# A nanobody against an Lcl C-terminal domain-containing protein

The target is an Lcl C-terminal domain-containing protein from Betaproteobacteria.

Target sequence: MTTAHIPTVIGTPFAGGFYAGTVRIEGALHALIVAPKAEGQHEAARWNGSTDEVTGALSYNDGLANTKAMAADGSKLAQWALELNIGGFSDWYLPSLDELEILYRNLKPTEEKNYCWARSGINLHADEPTAPYTPDFPMQTTAKAFRSGGAEAFDPAWHWSSTQHAAHGSCAWMQDFSNGSQHDGRKGSEYRARAVRRIAIQ

Starting nanobody, numbered sequentially like the target: QVQLVQSGGGLVQAGGSLRLSCAASVRLDDDYVLGWYRQAPGKQRELVADIGGFGSTNYADSGKGRFTISRDNAKNTVYLQMNRLKPEDTAVYYCHARDRREDDKQAWGQGTQVTVSS

Here is the predicted structure of the unmutated complex.
Amino acid sequence: MTTAHIPTVIGTPFAGGFYAGTVRIEGALHALIVAPKAEGQHEAARWNGSTDEVTGALSYNDGLANTKAMAADGSKLAQWALELNIGGFSDWYLPSLDELEILYRNLKPTEEKNYCWARSGINLHADEPTAPYTPDFPMQTTAKAFRSGGAEAFDPAWHWSSTQHAAHGSCAWMQDFSNGSQHDGRKGSEYRARAVRRIAIQ
Amino acid sequence: QVQLVQSGGGLVQAGGSLRLSCAASVRLDDDYVLGWYRQAPGKQRELVADIGGFGSTNYADSGKGRFTISRDNAKNTVYLQMNRLKPEDTAVYYCHARDRREDDKQAWGQGTQVTVSS
């Protein structure tokens, strides 16, 4: 049995989307795959139809578990993600906050300076040790399709994560793809989302 | 169009305190992120602190532990309490408001000089 080869270059077409880096989930590394923009970006949408707390959507690194919990609560955005069929795959989901950070760090669309806060860019679920952002790091992605103006580029705007805010249950976490800021947003407000999937690395 | 009017700057001795205020011309809802930036001569404008509609805060390392950002949504005002000021805090401080919705609208205050003497 041949083991699938995981790409090493960010933005490589792979497994129904594009290779976006790695994330650690329950001790195991996973390849993170971002969906093509045309099929896997949702226009601005509510995180959920209700602002009530959603049981089970608090993981910082397991966006699949969060997305399933959101969908079970009736989130139309999460149901959309779980119903996707792209590239013959049906295991798409909304990225958790730390998965979303990996997307920003590797696929930053613009040359704008990064927002530098005390813990900006510290990601406990990344494969390698991380450091806080500097104004110049992360740099704009070298993946051409993901640079601003490219067909796959993230809009330089706020994107939903599937991570509910633990202290403010009417809110969920977001990341701004213009400068890497992270803040909570009101669940009833409308923001973009982009689906991902993952592949366990043996 | 949001206009931001700042007050509270000035000259202070090292170790002193200042409170900066910034009032918005219109109601700022919970989807605005409000913040303070600063720019020293010859340097790029840098974040000092920001605050979301429900009170989540971020601080730059340079002021962490000494500066406190707060907002009063009823008064459409954001504050920066600056304690234990150092000469390196000398800069023009700018209030900033950013609408996080699809438009990504933002506005800047006029700037307030803060000068910390030794």

All structures and binding outcomes here are computed, and none has been measured.

## CDR2 and its neighbouring loops

Step 1 pairs S56N in CDR2 with R101G in CDR3, and is predicted to bind more weakly than its parent, the starting design. The parent's Ser56 hydrogen-bonds to target Asp184, while its Arg101 only grazes target Tyr191. The variant cannot be placed reliably, so the cause is unclear.

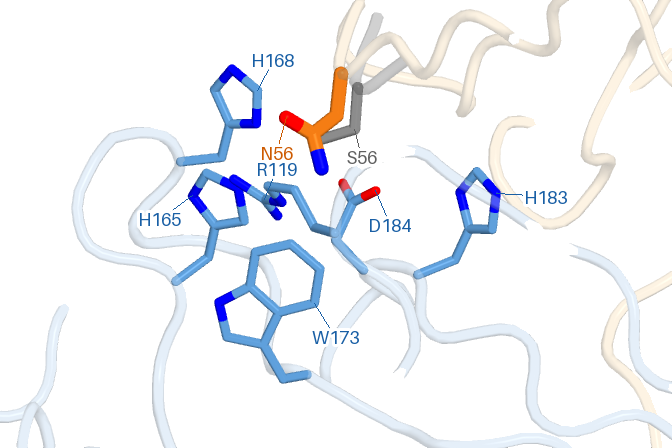
S56N near target His183 and Asp184, with the old side chain gray, the new one orange and target residues blue. Only one of the repeated predictions is pictured each time, with dashes for its possible hydrogen bonds; the description keeps to bonds found in a majority of the models.

Step 2, with D31Y, F54W, N58S and Y59F, is also predicted to be harmful. Binder Asp31 hydrogen-bonds to target Ser189 and Tyr191, and binder Asn58 to target Gln182 and His183. A bulky tyrosine or a short serine may miss these partners, though no dependable pose shows this.

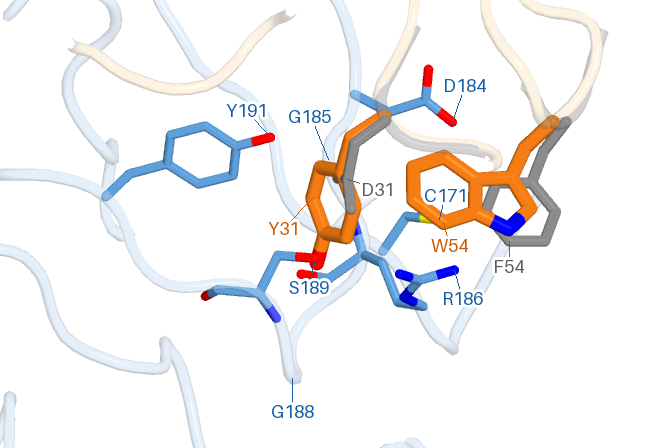
D31Y and F54W, overlaid on the parent's pose, near target Cys171, Arg186, Ser189 and Tyr191.

Step 3 combines S56G, Y59K and R98Y, and predicted binding is weaker, with an uncertain pose. Glycine lacks the hydroxyl that reaches target Asp184, and tyrosine cannot reproduce binder Arg98's salt bridge to target Asp176. The starting design remains the parent.

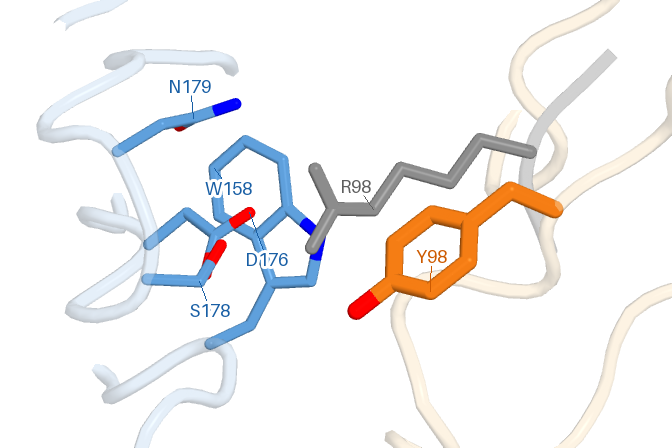
R98Y beside target Trp158, Asp176 and Ser178.

## Around the target's His183 and Trp158

Step 4 introduces V33L, I51M and R98K, and is predicted to bind much more tightly. In CDR1, Leu33 rests against target His183 as valine did, perhaps filling the space better, while binder residue 51 hardly meets it in either form. Binder Lys98 keeps the salt bridge to target Asp176 but gives up the hydrogen bond to Ser178. The binder's Ser56 and Asn58 also gain contact with target His183, suggesting a closer fit there. All three substitutions carry forward.

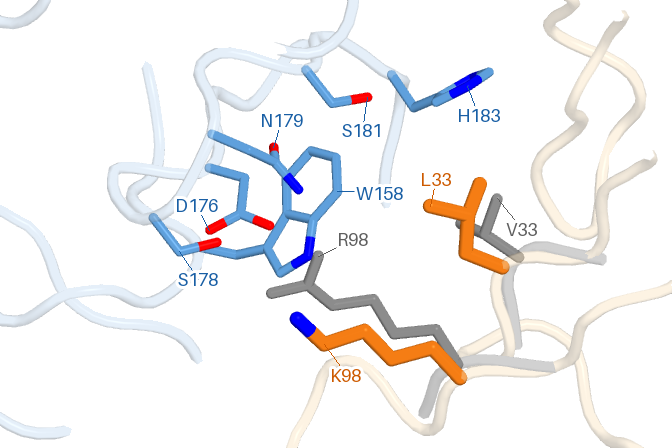
R98K and V33L near target Asp176, Ser178 and His183.

In step 5, L33W, G52Q, Y59F and R100V are together predicted to be very harmful. No reliable complex emerges. Larger side chains at binder positions 33 and 52 may crowd target His183, and valine may be too short to reach target Trp158 and Tyr191 as Arg100 does.

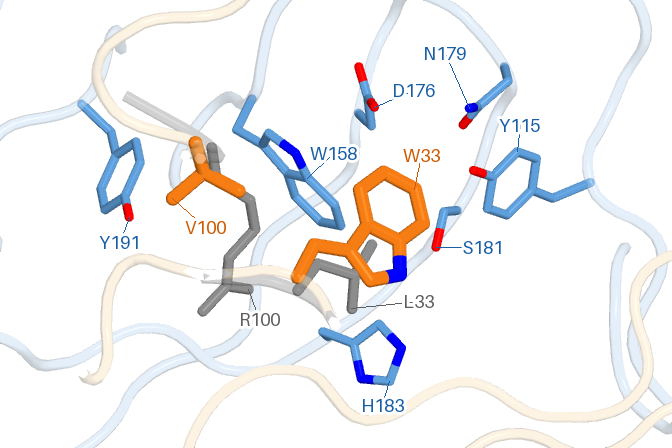
R100V and L33W, overlaid on the parent's pose, near target Trp158, His183 and Tyr191.

Step 6 makes S56V, K98Q, R100M and D103T, and is predicted to bind more tightly. Binder Val56 trades serine's hydrogen bonds for packing against target His165, Trp173 and Asp184. In CDR3, Gln98 exchanges the salt bridge for a hydrogen bond to target Trp158. Met100 still lies against target Trp158 and Tyr191, without arginine's bond to the Asp184 backbone. Thr103 adds packing on that tryptophan and a hydrogen bond to the target's Pro156 backbone. Uncharged side chains seem to suit these aromatic surroundings, although no single substitution can be credited. This becomes the parent.

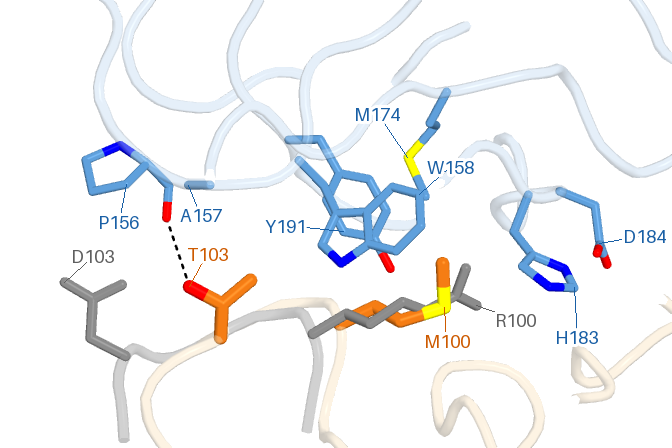
R100M and D103T near target Pro156, Trp158 and Tyr191.

## The CDR2 face

With G52Q, F54Q, Y59I and T103F, step 7 is predicted to bind much more weakly and has no settled pose. The parent's Phe54 nestles among target His168, Cys171, Asp184 and Arg186, where glutamine would offer less nonpolar surface. Phenylalanine at binder position 103 also lacks threonine's hydrogen-bonding hydroxyl.

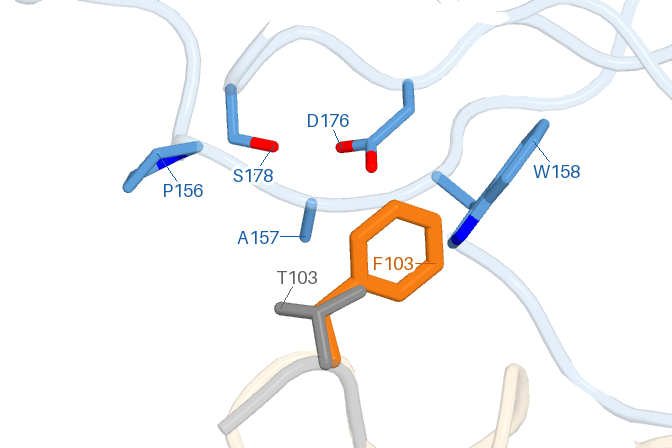
T103F, overlaid on the parent's pose, near target Pro156 and Trp158.

Step 8 brings D50Y, G52T, V56N and N58W, a set predicted to be strongly harmful. Binder Asp50 hydrogen-bonds to target Tyr115 and His183, and binder Asn58 to target His183 and the Gln182 backbone. Large rings could disrupt this compact polar network, but the variant's position is too uncertain to tell.

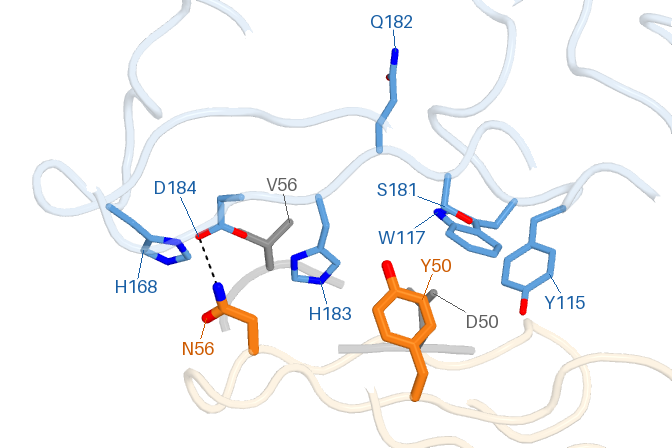
D50Y and V56N near target Tyr115, His183 and Asp184.

For step 9, F54W with Y59K, the prediction is weaker binding. Binder Trp54 still packs against target Cys171 and Arg186, but loses phenylalanine's packing on His168 and Asp184 and its backbone bond to Asp184. Binder Lys59 loses Tyr59's backbone-to-backbone hydrogen bond with target Ala118. Any residue has those backbone atoms, so the loss suggests a local shift.

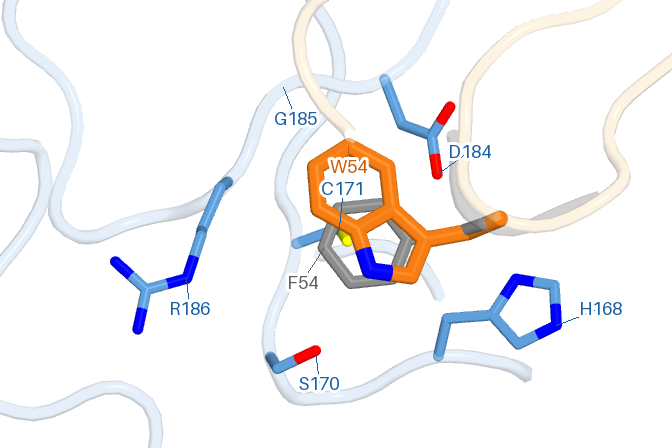
F54W among target His168, Cys171, Asp184 and Arg186.

Step 10 joins L33W to N58Q and is predicted to bind far more weakly, without a trustworthy pose. Both parent residues contact target His183. Tryptophan adds considerable bulk there, and glutamine's extra carbon may carry its amide past asparagine's partners.

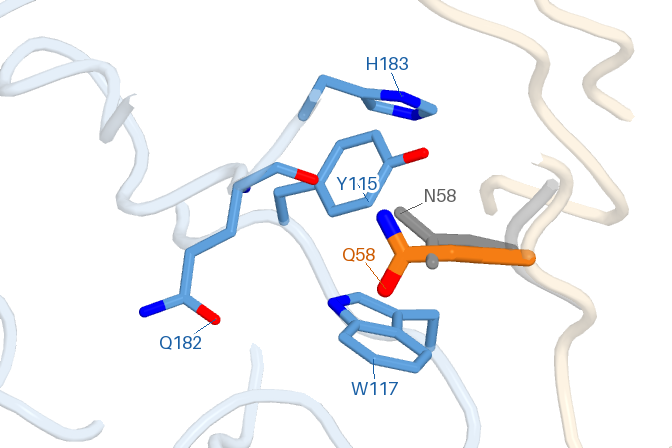
N58Q, overlaid on the parent's pose, near target Trp117, Gln182 and His183.

F54L and Y59R, in step 11, are predicted to be harmful. Binder Leu54 packs only against target Cys171, and binder Arg59 loses the backbone bond to target Ala118. Phenylalanine appears to fit better than either leucine or tryptophan, although both comparisons also alter position 59.

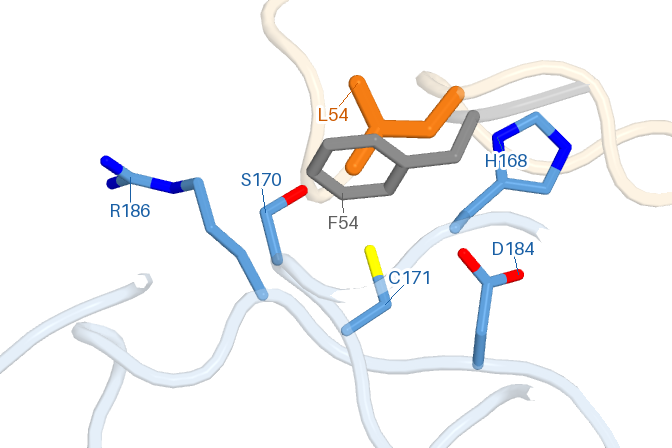
F54L among target His168, Cys171, Asp184 and Arg186.

## CDR1, CDR3 and the edge of CDR2

Step 12 carries D31E, L33F, G52R and T103S, and predicted binding is much weaker. With no clear pose, the cause is open. Glutamate may overshoot binder Asp31's partners, target Ser189 and Tyr191, while phenylalanine and arginine both add bulk near target His183.

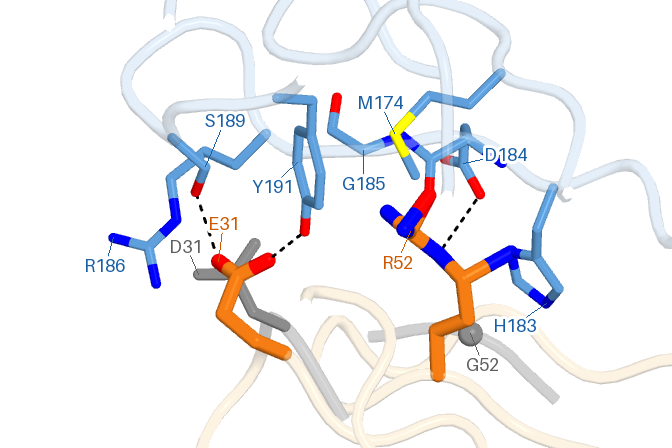
D31E and G52R near target His183, Asp184, Ser189 and Tyr191.

Step 13, G53F with R101L, is predicted to be very harmful and leaves the complex poorly defined. Binder Gly53 just brushes target Asp184, so a ring may clash or distort CDR2. Binder Arg101 packs against target Tyr191 in this parent, a contact leucine might not keep.

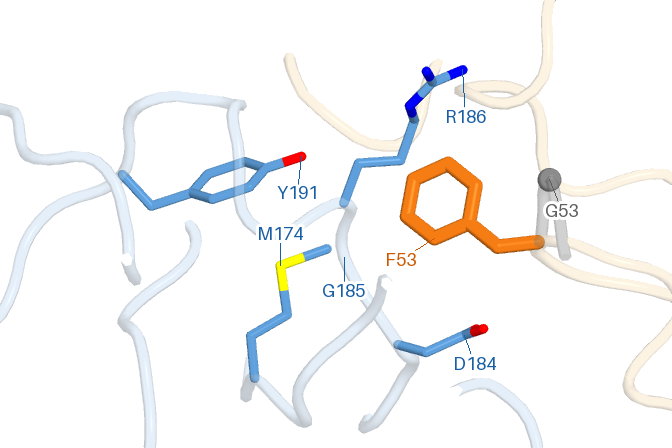
G53F near target Asp184, Gly185 and Arg186.

In step 14, L33F, M100W and R101M give a design predicted to bind far more weakly, again with no dependable placement. Rigid rings replace the flexible binder side chains lying against target His183, Trp158 and Tyr191, and may fit less easily.

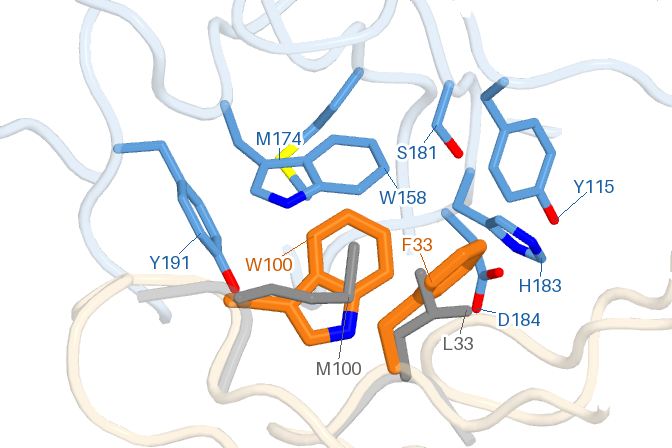
M100W and L33F, overlaid on the parent's pose, near target Trp158, His183 and Tyr191.

Step 15 pairs L33D with Q98Y and is predicted to be highly harmful. The pose is unresolved, but aspartate would put a charge where binder Leu33 covers target His183. Tyrosine may be too large to preserve binder Gln98's hydrogen bond to target Trp158.

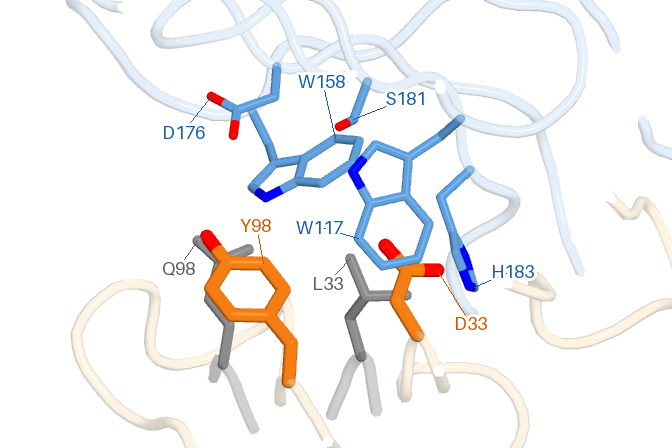
L33D and Q98Y near target Trp158, Asp176 and His183.

Step 16 makes V56S, Q98R, M100R and T103G, and is predicted to bind much more weakly. The binder regains polar contacts: Ser56 with target Asp184, Arg98 with target Asp176 and Ser178, and Arg100 with the target's Asp184 backbone. However, valine's packing is gone, binder Gly103 makes no lasting contact, and binder Asp50 lets go of target Tyr115. As in step 6, packing appears to matter more than the salt bridge.

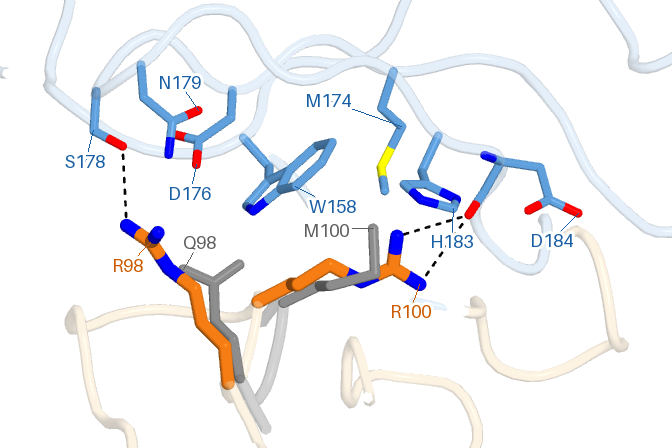
M100R and Q98R near target Trp158, Asp176, Ser178 and Asp184.

Step 17 combines M51I in CDR2 with K105R in CDR3, and is predicted to be helpful. Binder residue 51 still only skims target His183, and neither lysine nor arginine at 105 contacts the target consistently. Binder Asn58 gains a hydrogen bond to target Trp117, but the substituted residues' own contacts do not explain the improvement. Both substitutions are kept.

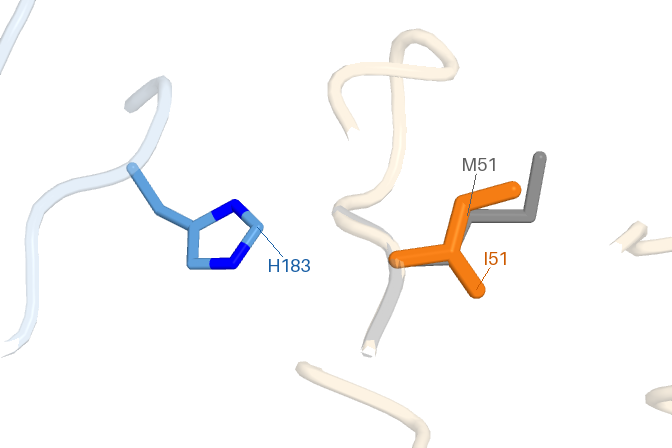
M51I beside target His183.

## The whole interface

The step 17 design is the best overall, predicted to bind much more tightly than the start and with a confidently modelled interface. Its net substitutions are V33L, S56V, R98Q, R100M, D103T and K105R.

Final sequence: QVQLVQSGGGLVQAGGSLRLSCAASVRLDDDYLLGWYRQAPGKQRELVADIGGFGVTNYADSGKGRFTISRDNAKNTVYLQMNRLKPEDTAVYYCHAQDMRETDRQAWGQGTQVTVSS

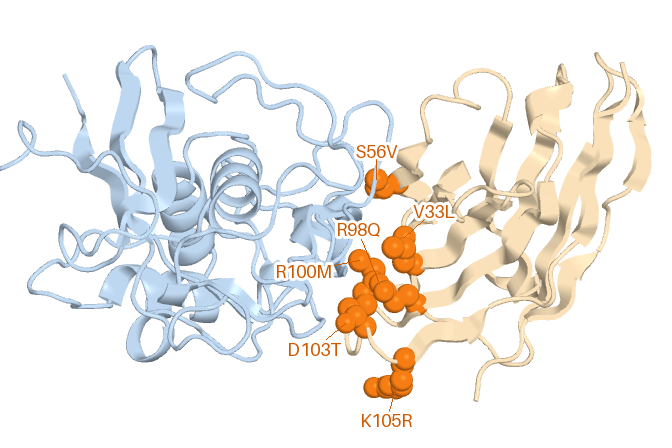
The final complex, with the target pale blue, the binder pale orange and side chains that differ from the start shown as orange spheres.

## What the target wants from a binder

The predictions favor a close fit around target His183, made by a medium-sized aliphatic side chain at binder position 33 and the short polar Asp50 and Asn58. Nearby, the binder's framework residues Tyr37 and Leu47 pack against target Tyr115, and its Tyr59 backbone pairs with target Ala118.

Along target Asp184, they favor binder Phe54 reaching Cys171 and Arg186, and a small hydrophobic residue, Val56, against His165 and Trp173. Around target Trp158 and Tyr191, they favor the binder's uncharged Gln98 and flexible Met100, with its Asp31 and Arg101 also engaging the tyrosine. Binder Thr103 belongs to a favorable set, though it is not among the final design's main contacts.

The predictions disfavor rings or a negative charge at binder position 33, side chains in place of Gly52 or Gly53, replacing Phe54 or Tyr59, and trading packing for a salt bridge to target Asp176. Every step changes several residues, so these preferences are inferred from combinations.